The starting design, a 71-residue minibinder, lay with its fourth strand paired along a strand of its target, a DUF3872 domain-containing protein from Pinibacter. All structures and outcomes here were computed and have not been tested by experiment.

Target sequence: MKRNITAIAIIGSVALLFACNKDNYKTKPSLKITNQNTNTVGRHQSLVVEMEFTDKQGDVSHGVLYYYPDRLNQRPLGAGDGLPYEVLPDTVPTYPENWQKGKLQMTLSYDFLHRNTDTAHFPNDTIQVQFWLKDRGENISDTVITSQVVVLTNG

Starting sequence: MIKIYQAKKDGIKFSIIEKDGEYLFLLDENDPNYEKAKKEFGEYDDGLISKELFEELIEKFIVNAIEFDEN

Predicted structure:
Amino acid sequence: MKRNITAIAIIGSVALLFACNKDNYKTKPSLKITNQNTNTVGRHQSLVVEMEFTDKQGDVSHGVLYYYPDRLNQRPLGAGDGLPYEVLPDTVPTYPENWQKGKLQMTLSYDFLHRNTDTAHFPNDTIQVQFWLKDRGENISDTVITSQVVVLTNG
Amino acid sequence: MIKIYQAKKDGIKFSIIEKDGEYLFLLDENDPNYEKAKKEFGEYDDGLISKELFEELIEKFIVNAIEFDEN
């Protein structure tokens, strides 16, 4: 087992804060985008989306942040292109449940976002990334959507 | 302020904890893909990494981070 004692103490302290039982109050989480770093993603760049959420029951800690790049191009992806985008889950990091609000940041690299390979026509992918939260009580936030993002084929 | 980053790419997952300007790199021994992650990043596991390496990793992975302040 290779765990840094400092990191274990920090993570352990967070886990101890979760020891209290809470009532089964069922309020869906809120989510909003507070910042988007760019509208264009080229090679060696990333889309960074900052969000705020509410967590009145501490249920978003270790919940799921779903993300989905919605491709807006009329041209469908073809056999030589990257795979179609899909809805993907990502576990929200565990944090102290006494926090009723928090900040989330999602970084999506060019390598993840890039799909089009048609260098003869040099078309870019144009996307909007959708996000929503699902807490441990199965309550789902409203979906939030980024501004349009152009993912450069020739980066 | 404490910020916890979870990074993933191609089945490899790791975490980084940022506190007071230091970055602690962690692999999860219980992850089904732990051995794959250890093969590539095991040298950093359970240790502090440079800010330069942290920035490089954040740019290359899908990263989900949470920030909170324990004043």

Binder Val63, Ala65 and Glu67 formed backbone hydrogen bonds with target Thr107, Gln105 and Lys103. The alternating side chains, Ile62, Asn64, Ile66 and Phe68, met a largely hydrophobic target surface, while the binder's first strand added mostly polar contacts.

## Variant 1

As a result of Ala65→Pro + Phe68→Trp, predicted affinity was reduced, and the binder could not be placed reliably. Proline lacks an amide hydrogen and may have broken the pairing with target Gln105. Tryptophan may also have been too bulky for Phe68's place beside target Tyr95, Pro96 and Trp99.

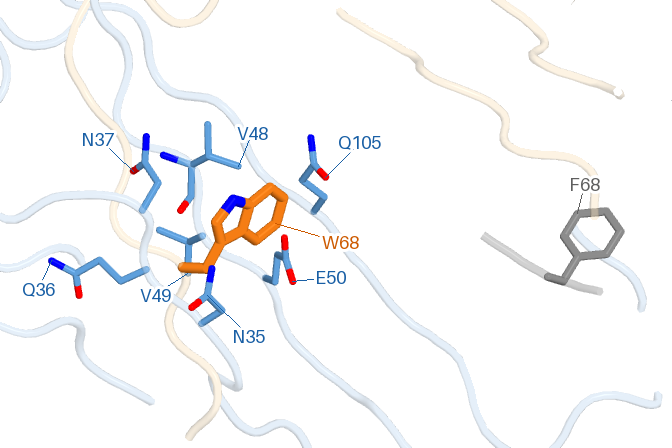
Phe68→Trp laid onto the earlier pose, with the old side chain gray, the new one orange and target residues, including Val48 and Gln105, blue. Each close-up shows one of several predicted models, with close polar atoms joined by dashes; the text goes by what most predictions agree on, which may be fewer bonds.

## Variant 2

Under Glu29→Lys + Phe61→Tyr, modelled binding was worse, with no dependable pose. Binder Glu29 had made no lasting contact, and Phe61 had only grazed target Thr107 and Ser109, so the contacts did not explain the loss.

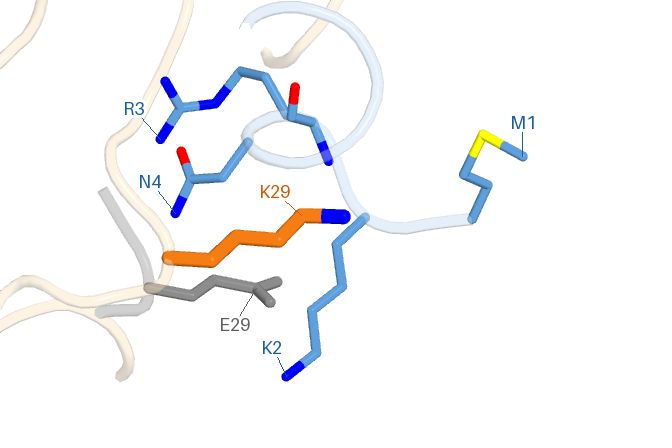
Glu29→Lys with target Met1, Lys2, Arg3 and Asn4.

## Variant 3

For the Ile66→Met + Glu70→Asp variant, computed affinity declined and the placement became uncertain. Binder Ile66 had nestled among target Phe53, Pro93, Tyr95 and Leu104, where a longer, more flexible methionine may have fitted poorly. Glu70 had only brushed target Trp99, though its replacement could have contributed.

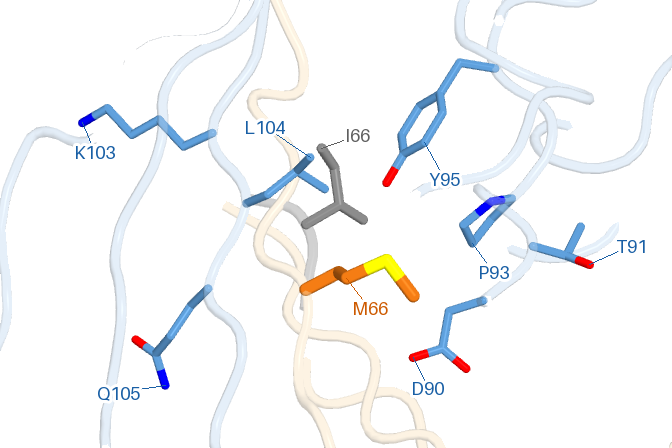
Ile66→Met with target Pro93, Tyr95 and Leu104.

## Variant 4

When it came to Lys60→Arg + Asn64→Gly, predicted binding got worse, and no clear pose emerged. Binder Asn64 had touched target Asp90 and Met106 and hydrogen-bonded to the Thr91 backbone. Glycine removed that side chain and may have loosened the strand. Binder Lys60 had scarcely reached target Ser109.

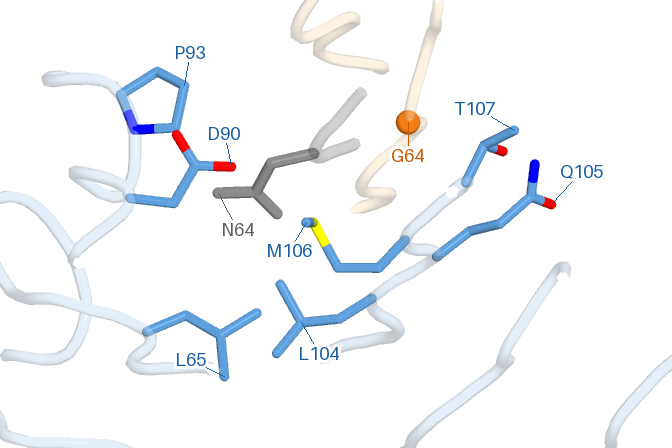
Asn64→Gly with target Asp90, Leu104 and Met106.

## Variant 5

Consider Lys8→Asp + Asp69→Ser. The pair hurt predicted binding and left the pose in doubt. Binder Lys8 had hydrogen-bonded to the backbone of target Pro89; aspartate cannot donate that bond and might have been repelled by target Asp90. Binder Asp69 had made only glancing contact with target Trp99.

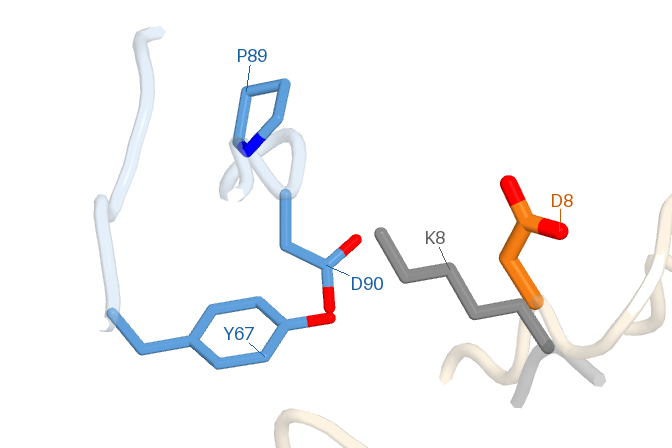
Lys8→Asp laid onto the earlier pose, with target Tyr67, Pro89 and Asp90.

## Variant 6

With Asn64→Arg + Ala65→Tyr, binding was predicted to be compromised, and no trustworthy pose remained. Two large side chains in the middle of the pairing strand may have crowded the region around target Gln105 and Met106.

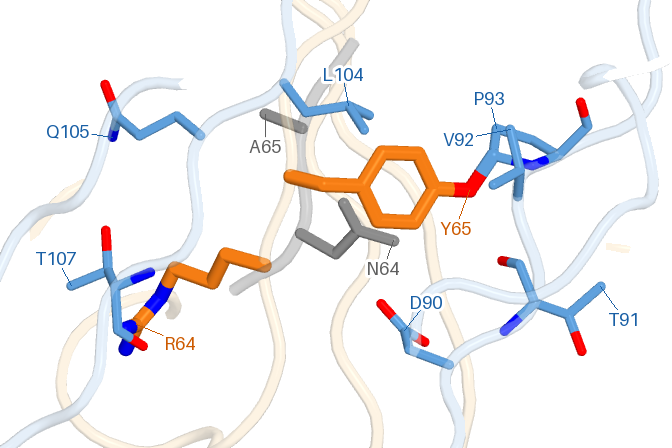
Asn64→Arg + Ala65→Tyr with target Asp90, Pro93 and Gln105.

## Variant 7

As a result of Ile2→Lys + Lys60→Asn, predicted affinity was gained, and this became the working design. Binder Asn60 rested against target Asp111, whereas lysine had only skimmed Ser109. Binder Glu59 gained a hydrogen bond to target His44, while binder Leu24 left target Ala7. Position 2 had no steady contact either way, so a better-seated loop was a plausible but unproven explanation.

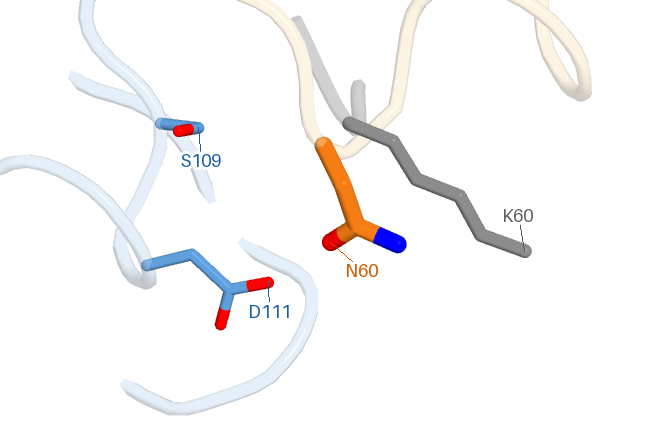
Lys60→Asn with target Ser109 and Asp111.

## Variant 8

Under Phe41→Leu + Phe68→Ile, modelled binding was far worse, with no reliable placement. Binder Phe41, in the helix, had no regular target contact. Phe68 had lain against target Tyr95, Pro96 and Trp99, whose rings probably suited a flat aromatic partner better than branched isoleucine.

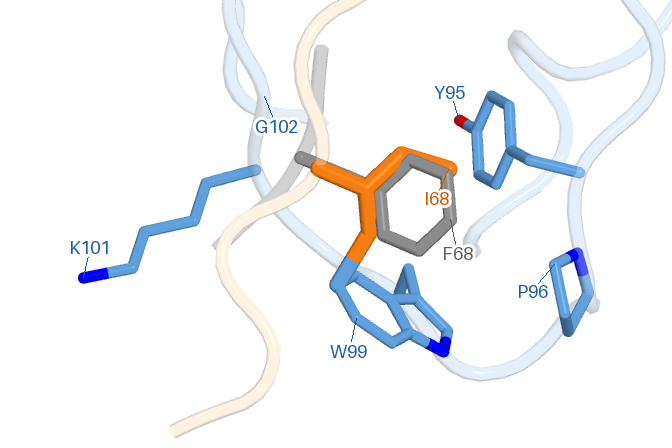
Phe68→Ile with target Tyr95, Pro96 and Trp99.

## Variant 9

For the Ile66→Ala + Phe68→Ile variant, computed affinity declined steeply and the pose was unresolved. Both side chains shrank, probably leaving too little to cover the hydrophobic surface around target Phe53, Tyr95 and Trp99.

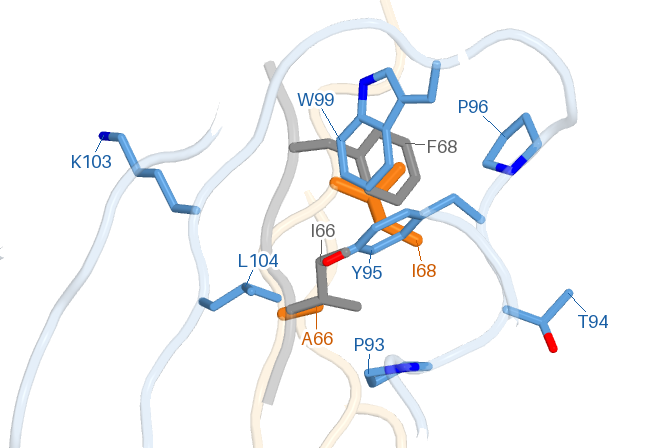
Ile66→Ala + Phe68→Ile with target Pro93, Tyr95, Trp99 and Leu104.

## Variant 10

When it came to Phe41→Leu + Asn64→Leu, predicted binding got much better, and both replacements entered the working design. Binder Leu64 gave up asparagine's hydrogen bond to target Thr91, kept contact with Asp90, and reached target Leu65, Pro93, Leu104 and Met106. A nonpolar side chain apparently suited this greasy pocket better than an amide did.

Binder Leu41 still had no steady target contact, although an indirect effect remained possible. Its presence here also pointed to Phe68→Ile as the likelier problem in variant 8.

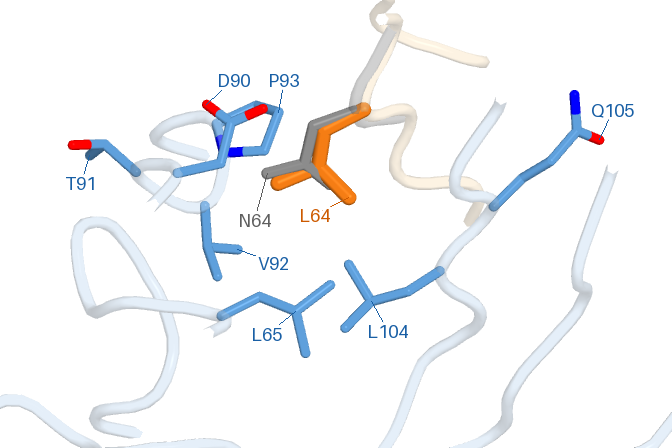
Asn64→Leu with target Leu65, Asp90, Pro93 and Leu104.

## Variant 11

Take Phe61→Tyr + Ala65→Glu. These hurt predicted binding badly. Binder Tyr61 remained as peripheral as phenylalanine. Glu65 kept the backbone pairing and added a hydrogen bond to target Gln105, but binder Lys3 lost its own bond to that residue, suggesting competition. The salt bridge from binder Lys8 to target Asp90 also disappeared, as did the bond from binder Glu59 to target His44.

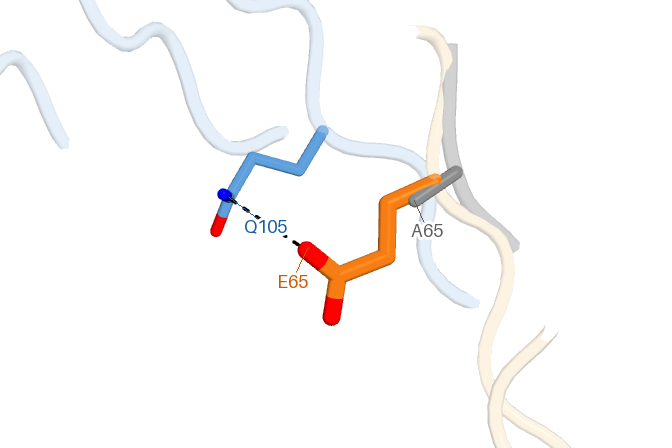
Ala65→Glu with target Gln105.

## Variant 12

With Leu64→Thr + Asp69→Val, binding was expected to be severely compromised. Binder Thr64 hydrogen-bonded to target Asp90 but lost leucine's hydrophobic contacts. Val69 traded contact with target Trp99 for a backbone bond to Lys101, and joined binder Glu67 in touching target Lys103. These additions seemingly could not repay an underfilled pocket.

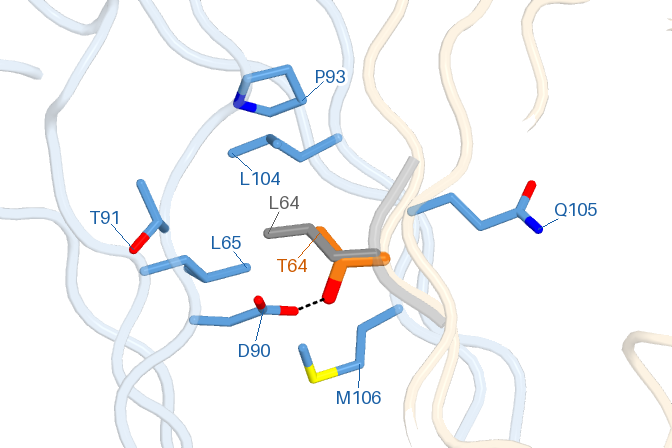
Leu64→Thr with target Leu65, Asp90, Leu104 and Met106.

## Variant 13

As a result of Glu59→Leu + Asn60→Ala, predicted affinity fell. The binder loop lost its hydrogen bond to target His44 and its contact with Asp111. Farther off, binder Gln6 lost its bond to target Thr91, and binder Ile62 left target Leu108. Polar loop residues may have helped seat the binder.

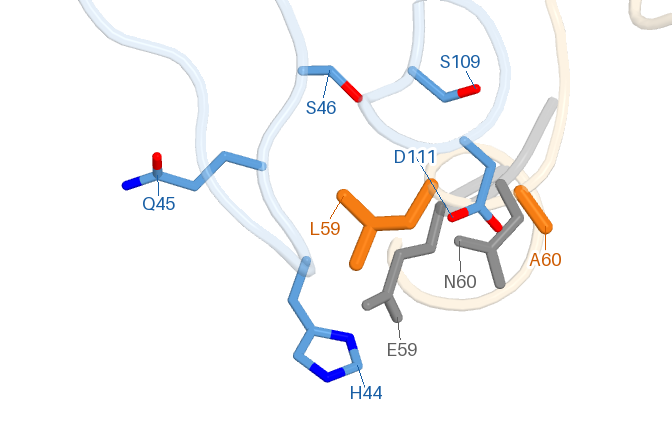
Glu59→Leu + Asn60→Ala with target His44, Ser46, Ser109 and Asp111.

## Variant 14

Under Lys2→Ile + Ile66→Val, modelled binding was better, and the pair was carried into the working design. Binder position 2 regained its original residue, still without steady contact. Val66 kept isoleucine's target partners, Phe53, Pro93, Tyr95 and Leu104, while binder Leu64 and Glu67 newly reached target Val92 and Lys103. The smaller branched residue may have let the strand settle closer, offsetting lost hydrogen bonds to target Thr91 and His44, but its effect was not isolated.

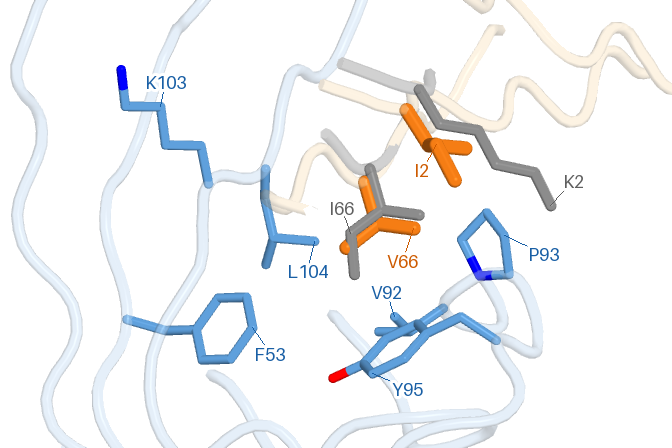
Lys2→Ile + Ile66→Val with target Phe53, Pro93, Tyr95 and Leu104.

## Variant 15

For the Lys3→Gln + Ala65→Gln variant, computed affinity declined. Binder Gln65 added a hydrogen bond to target Gln105, while position 3 let go of it. Binder Leu64 lost target Leu65 and Val92, and Lys8 lost its salt bridge, although contacts with target Thr91 and Trp99 were gained. As in variant 11, a longer residue at binder position 65 may have disturbed more than it supplied.

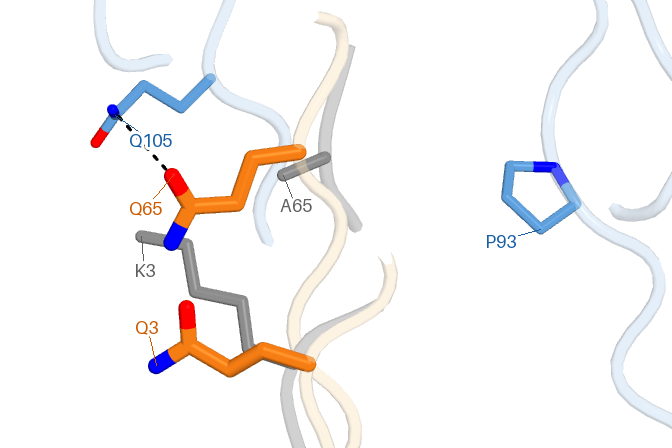
Lys3→Gln + Ala65→Gln with target Pro93 and Gln105.

## Variant 16

When it came to Lys9→Ser + Phe61→His, predicted binding stayed about where it was, and the working design was unchanged. Binder Ser9 lost lysine's salt bridge with target Asp111, and His61, like phenylalanine, only brushed target Thr107 and Ser109. The bridge apparently added little, as is common where water competes for the charges.

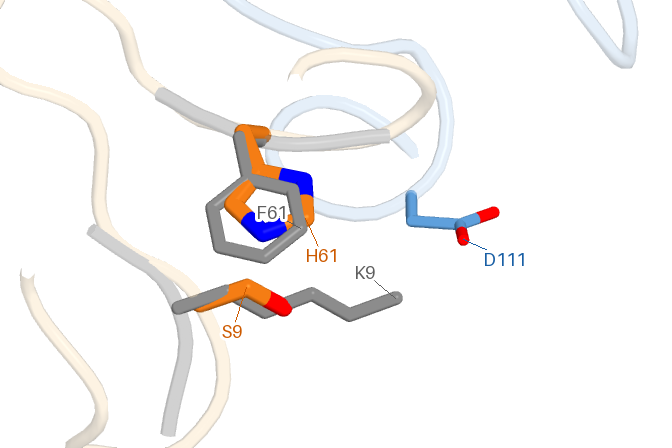
Lys9→Ser + Phe61→His with target Asp111.

## Variant 17

Consider Leu64→Ala + Asp69→Met. The pair greatly hurt predicted binding, and the binder shifted. Ala64 touched target Phe112 instead of leucine's pocket, while Met69 paired with the backbone of target Lys103. Binder Val63 lost its packing against target Thr107, and Val66 lost target Phe53 and Tyr95. Leucine had probably helped hold the strand in register.

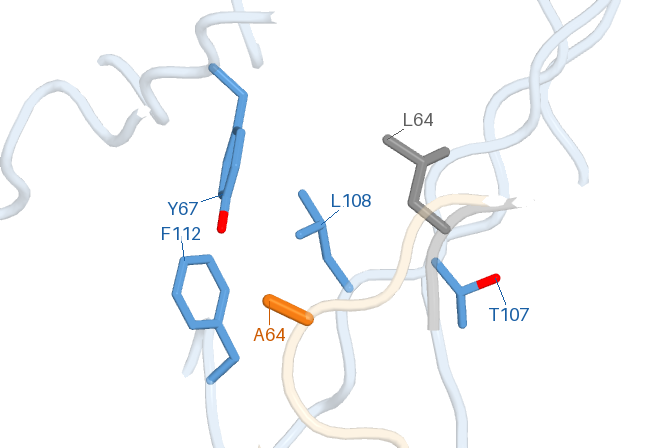
Leu64→Ala, with the old binder laid onto the new pose, and target Tyr67, Thr107, Leu108 and Phe112.

## Variant 18

With Lys8→Arg + Val66→Glu, binding was predicted to be heavily compromised, and no credible pose remained. Arginine kept the positive charge that had faced target Asp90. The likelier cause was glutamate, which would have had to bury a charge among target Phe53, Pro93, Tyr95 and Leu104.

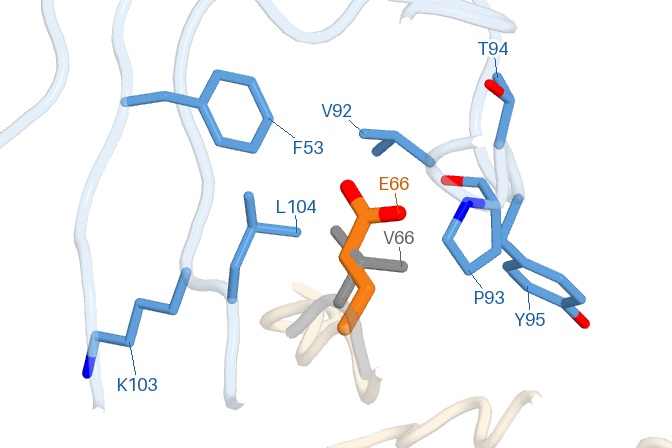
Val66→Glu with target Phe53, Pro93, Tyr95 and Leu104.

## What the predictions favored

The best design was variant 14, with a confidently modelled interface and far better predicted binding than the start. It carried Phe41→Leu + Lys60→Asn + Asn64→Leu + Ile66→Val.

Final sequence: MIKIYQAKKDGIKFSIIEKDGEYLFLLDENDPNYEKAKKELGEYDDGLISKELFEELIENFIVLAVEFDEN

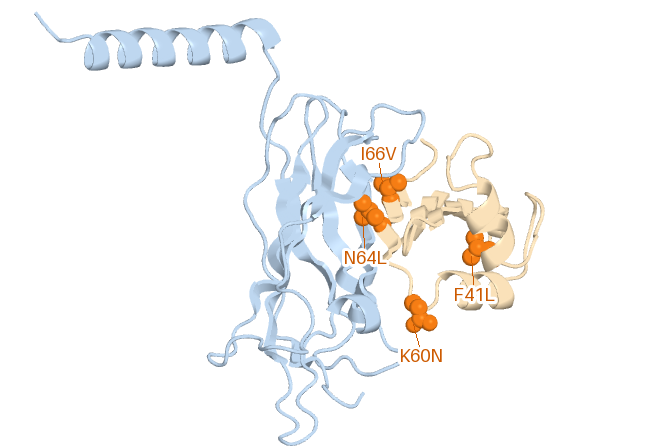
The final complex, with the target pale blue, the binder pale orange and side chains that differ from the start as orange spheres.

Because replacements came in pairs, preferences at single positions remained inferences. The predictions favored a binder strand paired through positions 63, 65 and 67, with a hydrophobic row alongside: leucine at 64 against target Leu104 and Met106, compact valine at 66 against Phe53 and Pro93, and phenylalanine at 68 against Tyr95 and Trp99. Around that core, they favored keeping the binder's small Ala65, Lys3 facing target Gln105, Lys8 facing target Asp90, and polar residues at 59 and 60.

They argued against small or polar residues at binder position 64, proline or long side chains at 65, a charged, longer or tiny residue at 66, and either enlarging or removing the ring at 68. Extra hydrogen bonds did not rescue predicted binding when the hydrophobic row lost its fit.